Predicted Effects of Antibody Substitutions on Binding to a DUF2922 Domain-Containing Protein

The target is a DUF2922 domain-containing protein, and the chain shown may be one domain of it. The binder is an antibody Fv, with heavy-chain residues marked H: and light-chain residues marked L:. Residues without a prefix belong to the target. Numbering is sequential along each chain.

Target sequence: METLRYTYLYEVISTGEKSEFSQMATSKEEAAALIVARIADLEFTGEEDIKLGDLIAISKQVGDNYVACEGCAS

Starting design: VH: EVQLVQSGAEVKKPGESLKISCKGSGYTFTRYIIGWVRQMPGKGLEWMGIINPTNSQIRYSPSFQGQVTISADKSISTAYLQWSSLKASDTAMYYCARIEKIRIGNDFWGQGTLVTVSS VL: DIVMTQSPDSLAVSLGERATINCKSSQSLYYDGNGKNYLAWYQQKPGQPPKLLIYWASTRESGVPDRFSGSGSGTDFTLTISSLQAEDVAVYYCQQSYSWPLTFGQGTKVEIK

The two are predicted to dock like this:
């Protein structure tokens, strides 16, 4: 399984903060779960307080950079 | 302009109670976690605990669990730190600070409240 | 708890010379998911609250002079003041924000001479 970088939009419900967060994972479902857990920890709140939005990018490491990976997610 | 304004210095005796305050202004109070930091005379900085003002969720550092109470009143944009029975070892400077997004640091701090506890 | 250890405890540096402060964490502060190191540096002058200088190990906070720089990754981090000025006399703290409880290093006092 290939590890890619998945970028999701999110909202912290209690504070109304909206942003994006990236996560290396082997699937978009794994990335989603890891992102929710990490943001909840970083925001000192529960996972139920994190509303995950759209997946807005998938990228692949090439050298020291990340480039868009069109067609990588199926 | 973002400000965190703390209540004034306190001189107390052991066994007395105390509640100090931290009022936020110039920003939406409920958008940010507020925390309390202790600095004992001549010593370094220690996180005591944090509170989410919207839902009153609190985390204490282990050494402060059960030693103090952190609370907030979001209707007046104010966080509190309180002791039910002060000890001489509670003599310190107490800062409140706003937790920046995605825990990147603490850019806004209150001016500090000096608490002196002596017989 | 993640223990933060600074070195040296105190440092004397001539005006215009380089000051170097090291910070070591008991666990990695590098988050693989987004590539960030959750390490900050603060400056504290007597009678004042701490002032944020650096976050994510190497990003300067707005308004911080470019003579302050942060470097390092994982468990080993460095704050460098490239040309010490008189107003830089203070105690400097590193802090991890990787996980709760947030913890500070013990501080490094920087003096002229």
């Amino acid at each position: 399984m290939e590890t890619l970088r998945y970028t999701y939009l999110y909202e912290v419900i209690s504070t109304g903060e909206k942003s994006e967060f990236s996560q290396m994972a082997t699937s978009k479902e794994e990335a989603a779960a890891l992102i929710v857990a990490r943001i909840a920890d970083l925001e000192f709140t529960g996972e139920e307080d994190i509303k995950l939005g759209d997946l807005i990018a998938i990228s692949k490491q090439v050298g020291d950079n990340y480039v868009a990976c069109e067609g990588c997610a199926s | 302009e973002v400000q965190l304004v703390q209540s004034g210095a306190e001189v107390k005796k052991p066994g007395e109670s105390l509640k100090i305050s931290c009022k936020g202004s110039g920003y939406t109070f409920t958008r940010y976690i507020i925390g309390w930091v202790r600095q004992m005379p001549g010593k370094g900085l220690e996180w005591m605990g944090i509170i989410n003002p919207t839902n009153s969720q609190i985390r204490y550092s282990p050494s402060f669990q059960g030693q103090v109470t952190i609370s907030a009143d979001k209707s007046i944009s104010t966080a509190y730190l309180q002791w039910s029975s002060l000890k001489a070892s509670d003599t310190a400077m107490y800062y409140c600070a706003r937790i920046e997004k995605i825990r990147i640091g603490n850019d806004f701090w209150g001016q500090g409240t000096l608490v002196t506890v002596s017989s | 708890d993640i223990v933060m250890t600074q070195s040296p405890d105190s440092l004397a540096v001539s005006l215009g010379e380089r000051a170097t402060i090291n910070c070591k964490s008991s666990q990695s502060l590098y988050y693989d998911g987004n590539g960030k190191n959750y390490l900050a540096w603060y400056q504290q002058k007597p009678g004042q609250p701490p002032k944020l200088l650096i976050y994510w190990a190497s990003t300067r906070e707005s308004g911080v002079p470019d003579r302050f720089s942060g470097s390092g990754s994982g468990t080993d981090f460095t704050l460098t003041i490239s040309s010490l000025q008189a107003e830089d006399v203070a105690v400097y703290y590193c802090q991890q924000s990787y996980s709760w409880p947030l913890t500070f290093g013990q501080g490094t006092k920087v003096e002229i001479k």

Every structure and outcome here is computed, with the modelled interface as the basis for judgment; nothing has been measured.

The site combines strands (including R5, E17, F21 and Q23), a helix (including R38, D41, L42 and E43) and loops carrying S14, T15, F44 and T45. It therefore offers oily patches beside charges of both signs. In the starting design, H:I33, H:I50, H:R59, H:I99 and L:L102 meet F44. H:R31 forms a salt bridge with E17, and H:R59 forms one with D41. L:Y31 and L:Y98 reach R38, while L:Y38 meets L42. This design is the first reference, and each trial is compared with the reference of the moment.

1. Determine whether predicted binding rises after L:Y31K in CDR-L1.
Prediction: No, it falls, and the starting design remains the reference. Tyrosine lies against F21 and R38 and hydrogen-bonds Q23. The lysine variant settles into no dependable placement, so its new contacts cannot be read. A likely reason is that lysine lacks the aromatic ring and brings positive charge towards R38.

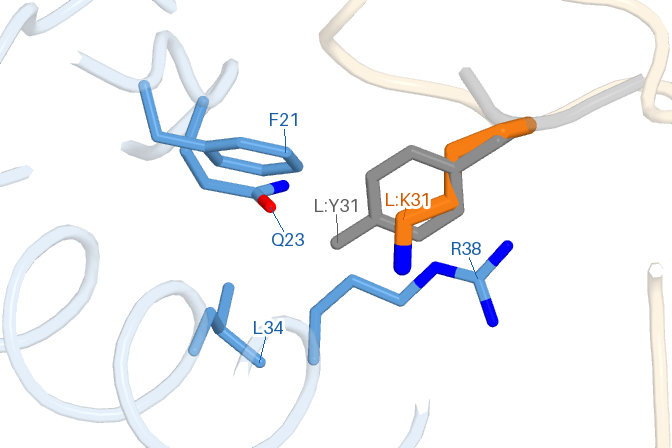
L:Y31K near target residues F21, Q23, L34 and R38, with the old side chain gray, the new one orange and the target blue. Dashes in these pictures mark polar contacts in a single prediction; some don't hold up in repeat predictions, and the text doesn't count them.

2. After H:I50T (CDR-H2), L:Y31R (CDR-L1) and L:L102Q (CDR-L3), how well does this binder bind?
Prediction: Probably less well than before, so the reference is unchanged. H:I50 and L:L102 both rest against F44, and L:Y31 serves F21, Q23 and R38. No trustworthy arrangement emerges for the triple variant. Polar threonine and glutamine probably suit the oily F44 ring less well, but the three effects cannot be separated.

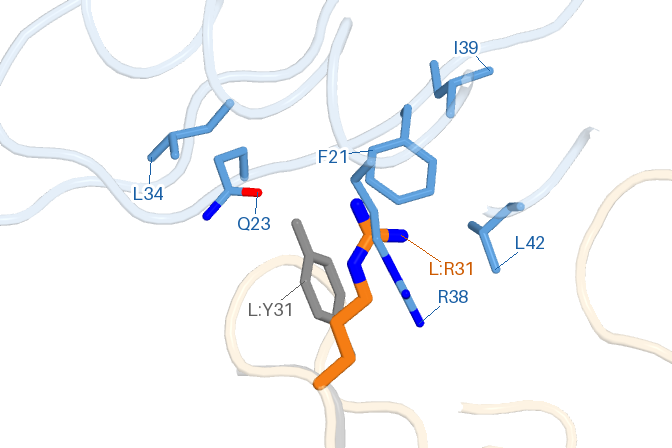
L:Y31R near target residues F21, Q23, L34, R38, I39 and L42.

3. Can L:Y38T in CDR-L1 be regarded as beneficial for engagement of the target?
Prediction: No, it is detrimental to modelled binding, and the reference stays. L:Y38 lies against L42 on the target helix. With threonine, the predicted placement is too uncertain to show what replaces that contact. The inference is that threonine is too small to cover L42 as the tyrosine ring does.

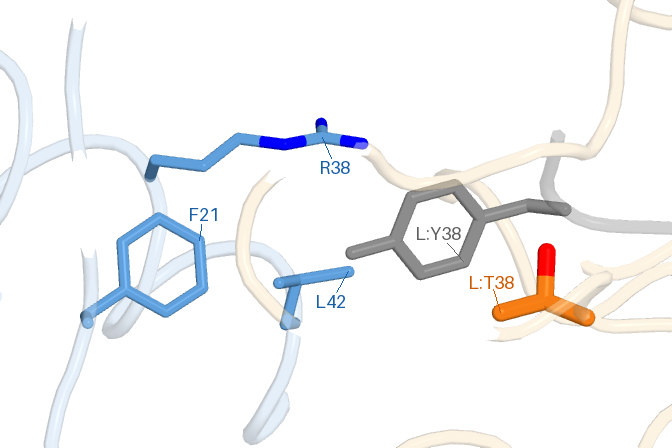
L:Y38T near target residues F21, R38 and L42.

4. Determine whether predicted binding rises after H:N55Y (CDR-H2), L:Y98D and L:L102W (both CDR-L3).
Prediction: No, it stays about flat, and the reference is kept. The binder shifts. H:Y55 now rests against T45, G46 and E48, where asparagine only brushed T45, and H:N52 and H:Q57 reach F44. In exchange, L:D98 and L:W102 hold no steady contact, H:R31 trades its salt bridge with E17 for a hydrogen bond to the backbone of S14, and L:Y31 loses Q23 and R38. Gains and losses plausibly offset each other.

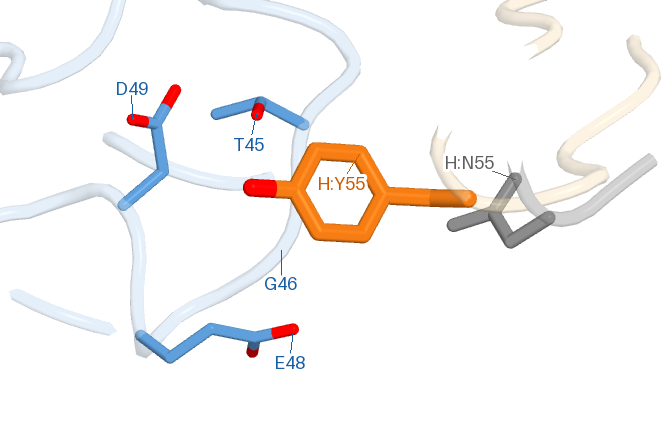
H:N55Y near target residues T45, G46, E48 and D49.

5. After H:I33K (CDR-H1), L:Y31W and L:G33T (both CDR-L1), how well does this binder bind?
Prediction: Probably less well than before, leaving the reference in place. H:I33 meets F44, L:Y31 spans F21, Q23 and R38, and L:G33 grazes S22, Q23 and M24. The variant's position is not reliably predicted. Tryptophan keeps an aromatic ring but lacks tyrosine's hydroxyl, which may matter beside Q23; the other two substitutions could equally be responsible.

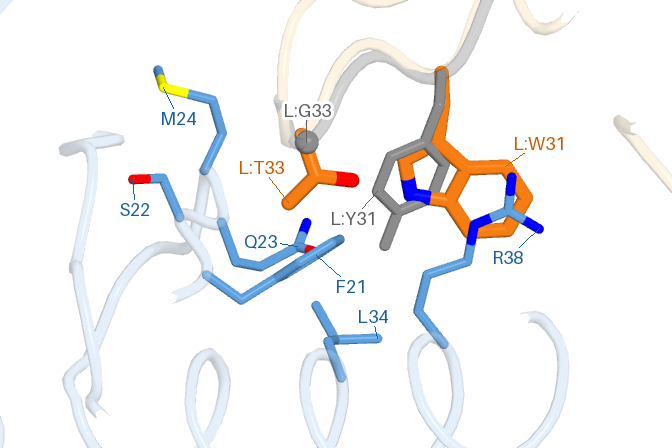
L:Y31W and L:G33T near target residues F21, S22, Q23, M24, L34 and R38.

6. Can H:I50Q (CDR-H2), L:G33N and L:Y38V (both CDR-L1) be regarded as beneficial for engagement of the target?
Prediction: No, together they are detrimental to expected binding, and the reference stands. H:I50 rests on F44, L:Y38 on L42, and L:G33 makes only light contact with the S22 to M24 strand. The combination yields no firm docking. Glutamine is probably too polar for its place beside F44, though the blame remains shared.

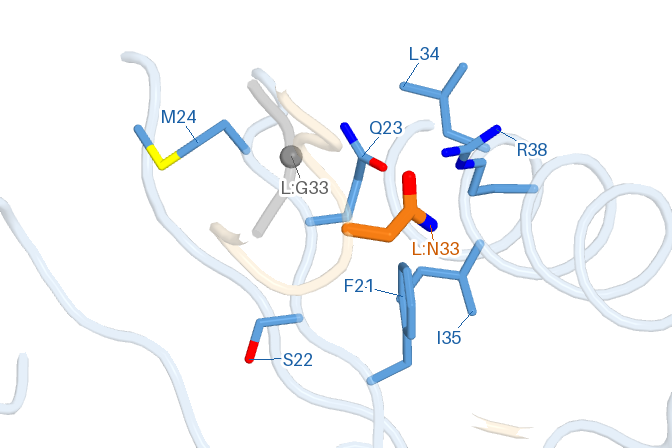
L:G33N near target residues F21, S22, Q23, M24, L34, I35 and R38.

7. Determine whether predicted binding rises after H:N52A, H:R59L (both CDR-H2) and H:R103V (CDR-H3).
Prediction: No, it falls, and the reference does not change. Of the three original residues, only H:R59 has steady contacts: a salt bridge with D41 and packing against F44. The variant's own contacts are left unresolved. Leucine could still meet F44 but has no charge to pair with D41, a possible but unisolated cause.

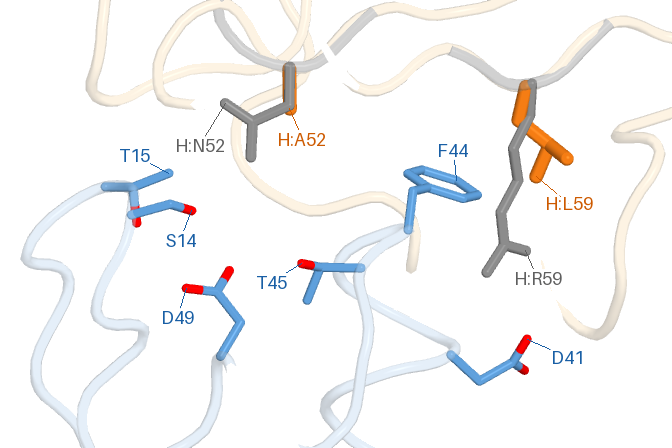
H:R59L and H:N52A near target residues S14, T15, D41, F44, T45 and D49.

8. After H:R59H (CDR-H2), H:R103A (CDR-H3) and L:G33H (CDR-L1), how well does this binder bind?
Prediction: Probably less well than before, so the starting design is still the reference. H:R59 bridges to D41 and covers F44, H:R103 has no lasting contact, and L:G33 touches its strand lightly. Again the modelled complex is too unsure for the new contacts to be read. Histidine is shorter than arginine and often uncharged, so it may be a weaker partner for D41.

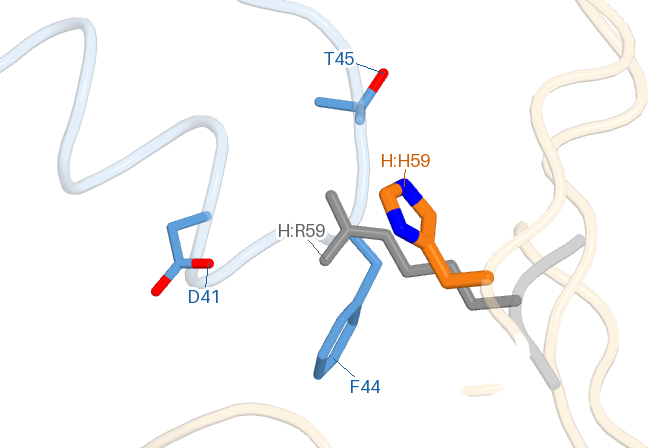
H:R59H near target residues D41, F44 and T45.

9. Can H:K101R, H:I102R (both CDR-H3) and L:G35D (CDR-L1) be regarded as beneficial for engagement of the target?
Prediction: Yes, they are beneficial together, and the triple variant becomes the new reference. H:K101 only grazed T15 and E43; H:R101 forms a salt bridge with E43. L:G35 had no steady contact; L:D35 forms a salt bridge with R5. H:R102 still touches its surroundings lightly, now including E17 and S19. Pairing opposite charges is the likely benefit, but no single substitution can claim it.

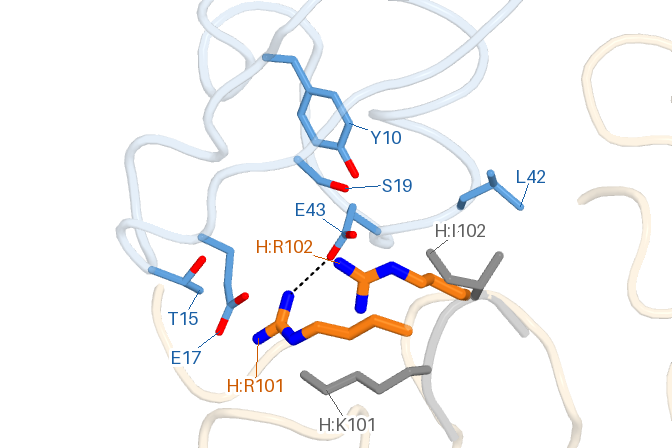
H:K101R and H:I102R near target residues Y10, T15, E17, S19, L42 and E43.

10. Determine whether predicted binding rises after H:I50L (CDR-H2), L:Y31F (CDR-L1) and L:Y98F (CDR-L3).
Prediction: No, it falls, and the reference from trial 9 is retained. There, H:I50 meets F44, and L:Y31 touches F21, Q23 and R38 while hydrogen-bonding Q23 and the backbone of S22. L:Y98 lies against R38 and bonds it through its own backbone. The new complex cannot be placed with assurance. Phenylalanine lacks the hydroxyl, which plausibly costs L:Y31 its hydrogen bonds, but all three changes are entangled.

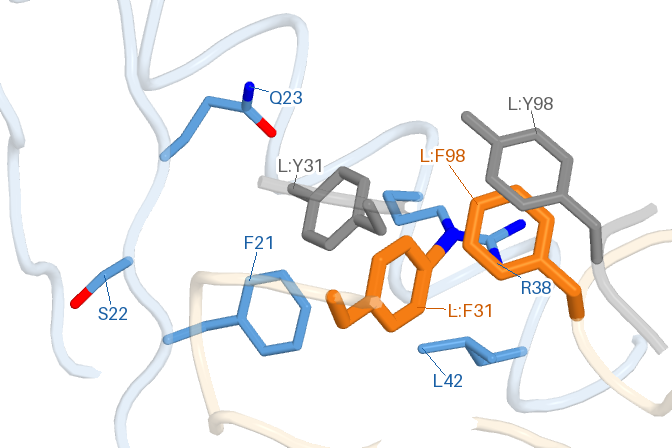
L:Y31F and L:Y98F near target residues F21, S22, Q23, R38 and L42.

11. After H:I33N (CDR-H1), L:Y30L and L:N34D (both CDR-L1), how well does this binder bind?
Prediction: Probably far better than before, and this variant becomes the reference. H:I33 rested on F44; H:N33 instead hydrogen-bonds the backbone of E43, something isoleucine's side chain cannot do. L:D34 gains contact with F21, while position L:30 has no steady contact before or after. H:R31 adds contacts with T15 and H:N52 meets F44, although H:R59 loses its salt bridge with D41. The large gain belongs to the set.

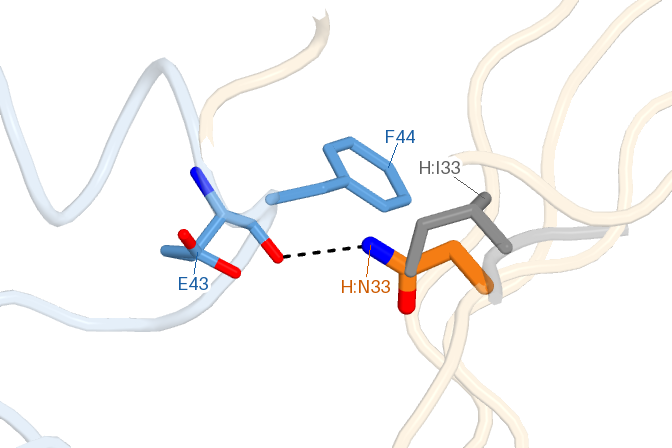
H:I33N near target residues E43 and F44.

12. Can H:R59Y (CDR-H2), L:D32F and L:G33I (both CDR-L1) be regarded as beneficial for engagement of the target?
Prediction: No, the set is strongly detrimental to computed binding, and the trial 11 design stays as the reference. H:Y59 still covers F44, and L:I33 keeps its backbone bond to R5 while adding contacts with S22, Q23 and M24. However, H:R101 loses its salt bridge with E43, L:D34 leaves F21, and L:F32 no longer brushes R5 and M24. Removing the negative charge near R5 may contribute, but the cause is not isolated.

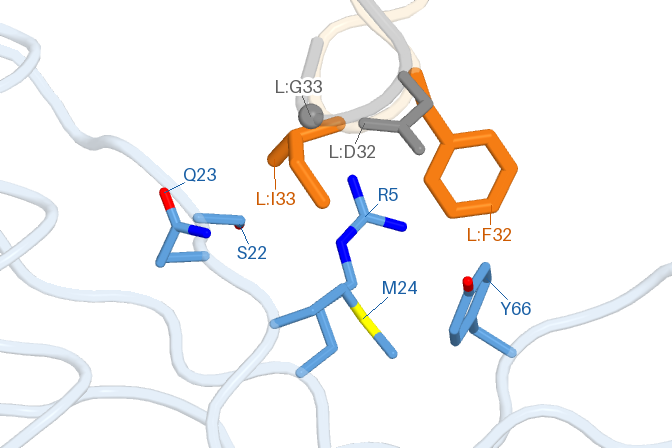
L:G33I and L:D32F near target residues R5, S22, Q23, M24 and Y66.

13. Determine whether predicted binding rises after L:D34N in CDR-L1.
Prediction: No, it falls, and the reference holds. Asparagine is close in size to aspartate and still rests against F21, but it carries no charge. Elsewhere, H:R102 loses F21, and H:R101 moves from E17 towards E43. This single substitution shows that aspartate is preferred here, yet the contacts do not explain why.

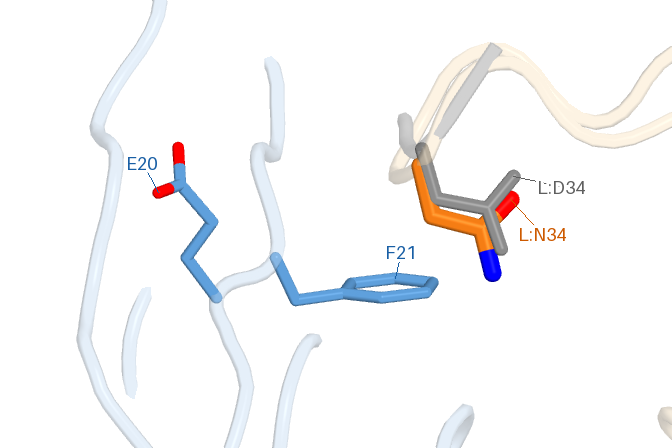
L:D34N near target residues E20 and F21.

14. After L:D32Y in CDR-L1, how well does this binder bind?
Prediction: Probably less well than before, with no change of reference. L:D32 only skims R5 and M24, whereas L:Y32 rests firmly on M24. Despite that gain, H:R102 loses its backbone bond to E43 and H:R103 its hydrogen bond to the backbone of D41. Losing a negative charge near R5 is a reasonable explanation.

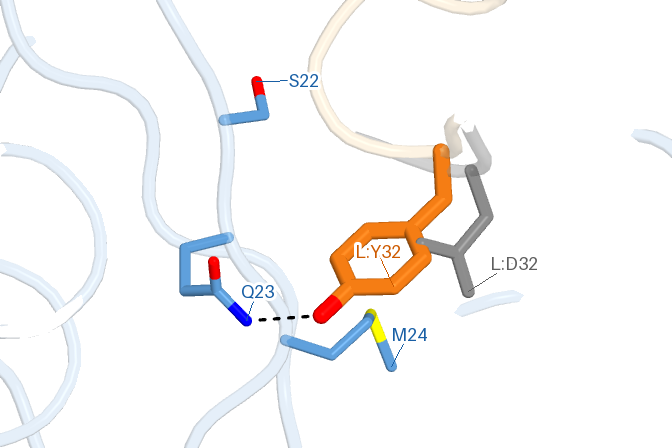
L:D32Y near target residues S22, Q23 and M24.

15. Can H:N33G (CDR-H1), L:D32M and L:D34A (both CDR-L1) be regarded as beneficial for engagement of the target?
Prediction: No, they are strongly detrimental to modelled binding, and the reference remains. H:G33 has no side chain to hydrogen-bond the backbone of E43, a likely part of the loss. L:A34 still meets F21, L:M32 lightly touches S22, Q23 and M24, and L:D35 gains Y66. H:R102 loses both F21 and its backbone bond to E43. The separate contributions are unknown.

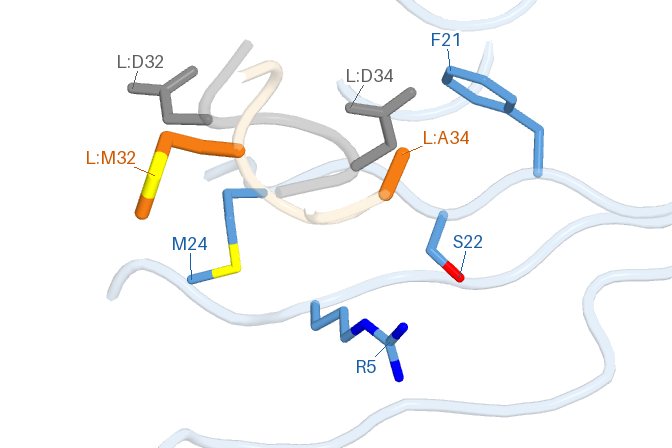
L:D34A and L:D32M near target residues R5, F21, S22 and M24.

16. Determine whether predicted binding rises after L:W100L in CDR-L3.
Prediction: Yes, it rises, and this variant becomes the reference. L:W100 hydrogen-bonds D41 and rests against F44; L:L100 gives up the bond but keeps F44. H:R103 now packs against D41, and L:D35 hydrogen-bonds Y66. Leucine's smaller oily side chain may allow this rearrangement while still suiting F44. As the only change, it earns the credit.

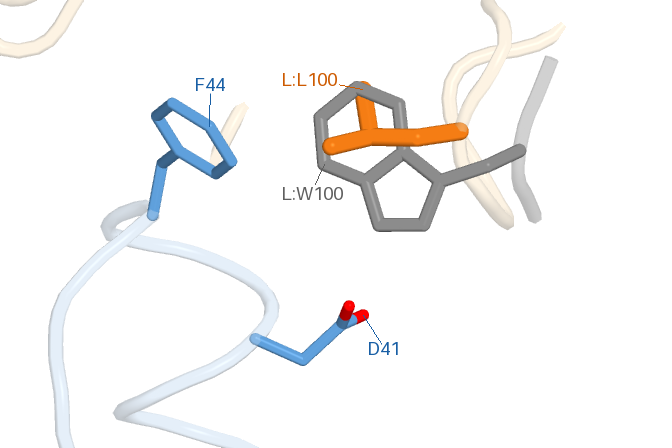
L:W100L near target residues D41 and F44.

The variant from trial 16 is the overall best, predicted to be far better than the starting design. It carries H:I33N, H:K101R, H:I102R, L:Y30L, L:N34D, L:G35D and L:W100L.

Final design: VH: EVQLVQSGAEVKKPGESLKISCKGSGYTFTRYNIGWVRQMPGKGLEWMGIINPTNSQIRYSPSFQGQVTISADKSISTAYLQWSSLKASDTAMYYCARIERRRIGNDFWGQGTLVTVSS VL: DIVMTQSPDSLAVSLGERATINCKSSQSLLYDGDDKNYLAWYQQKPGQPPKLLIYWASTRESGVPDRFSGSGSGTDFTLTISSLQAEDVAVYYCQQSYSLPLTFGQGTKVEIK

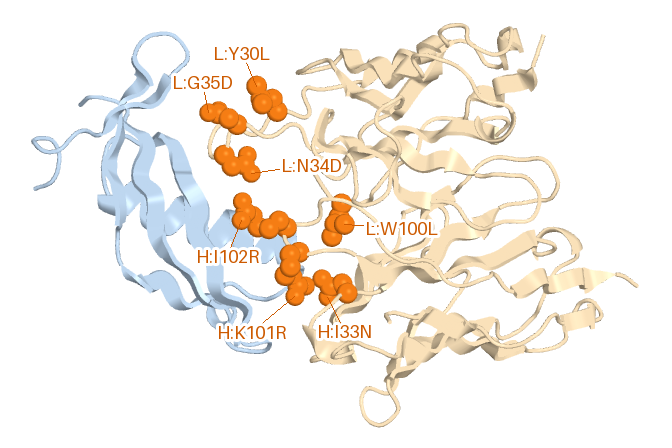
The whole final complex, with the target pale blue, the binder pale orange and the side chains that differ from the start shown as orange spheres.

What does this target want from a binder? The predictions favor covering F44 with H:I50, H:N52, H:Q57, H:R59 and L:L100. At L:100, leucine is preferred to tryptophan on direct evidence. Changes at H:50 and H:59 never help, but always come in combinations.

Around the acidic residues, they favor arginine: H:R31 with E17, H:R101 with E43 and H:R103 with D41. At H:33, asparagine, which reaches the backbone of E43, appears in the large gain, while lysine and glycine appear in losing sets.

On the light chain, tyrosine is favored at L:31, beside F21, Q23 and R38, and at L:38, against L42. Lysine at L:31 and threonine at L:38 each fail alone; the other replacements there fail in company. Aspartate is favored at L:32 and L:34, where L:D32Y and L:D34N are each unfavorable alone. L:D35, near R5 and Y66, has support only as part of a set.

The predictions advise against positive charge at L:31, small side chains at L:38 and loss of the acids at L:32 and L:34. They also urge caution at L:G33, where every replacement belongs to a losing set, though none is tested alone.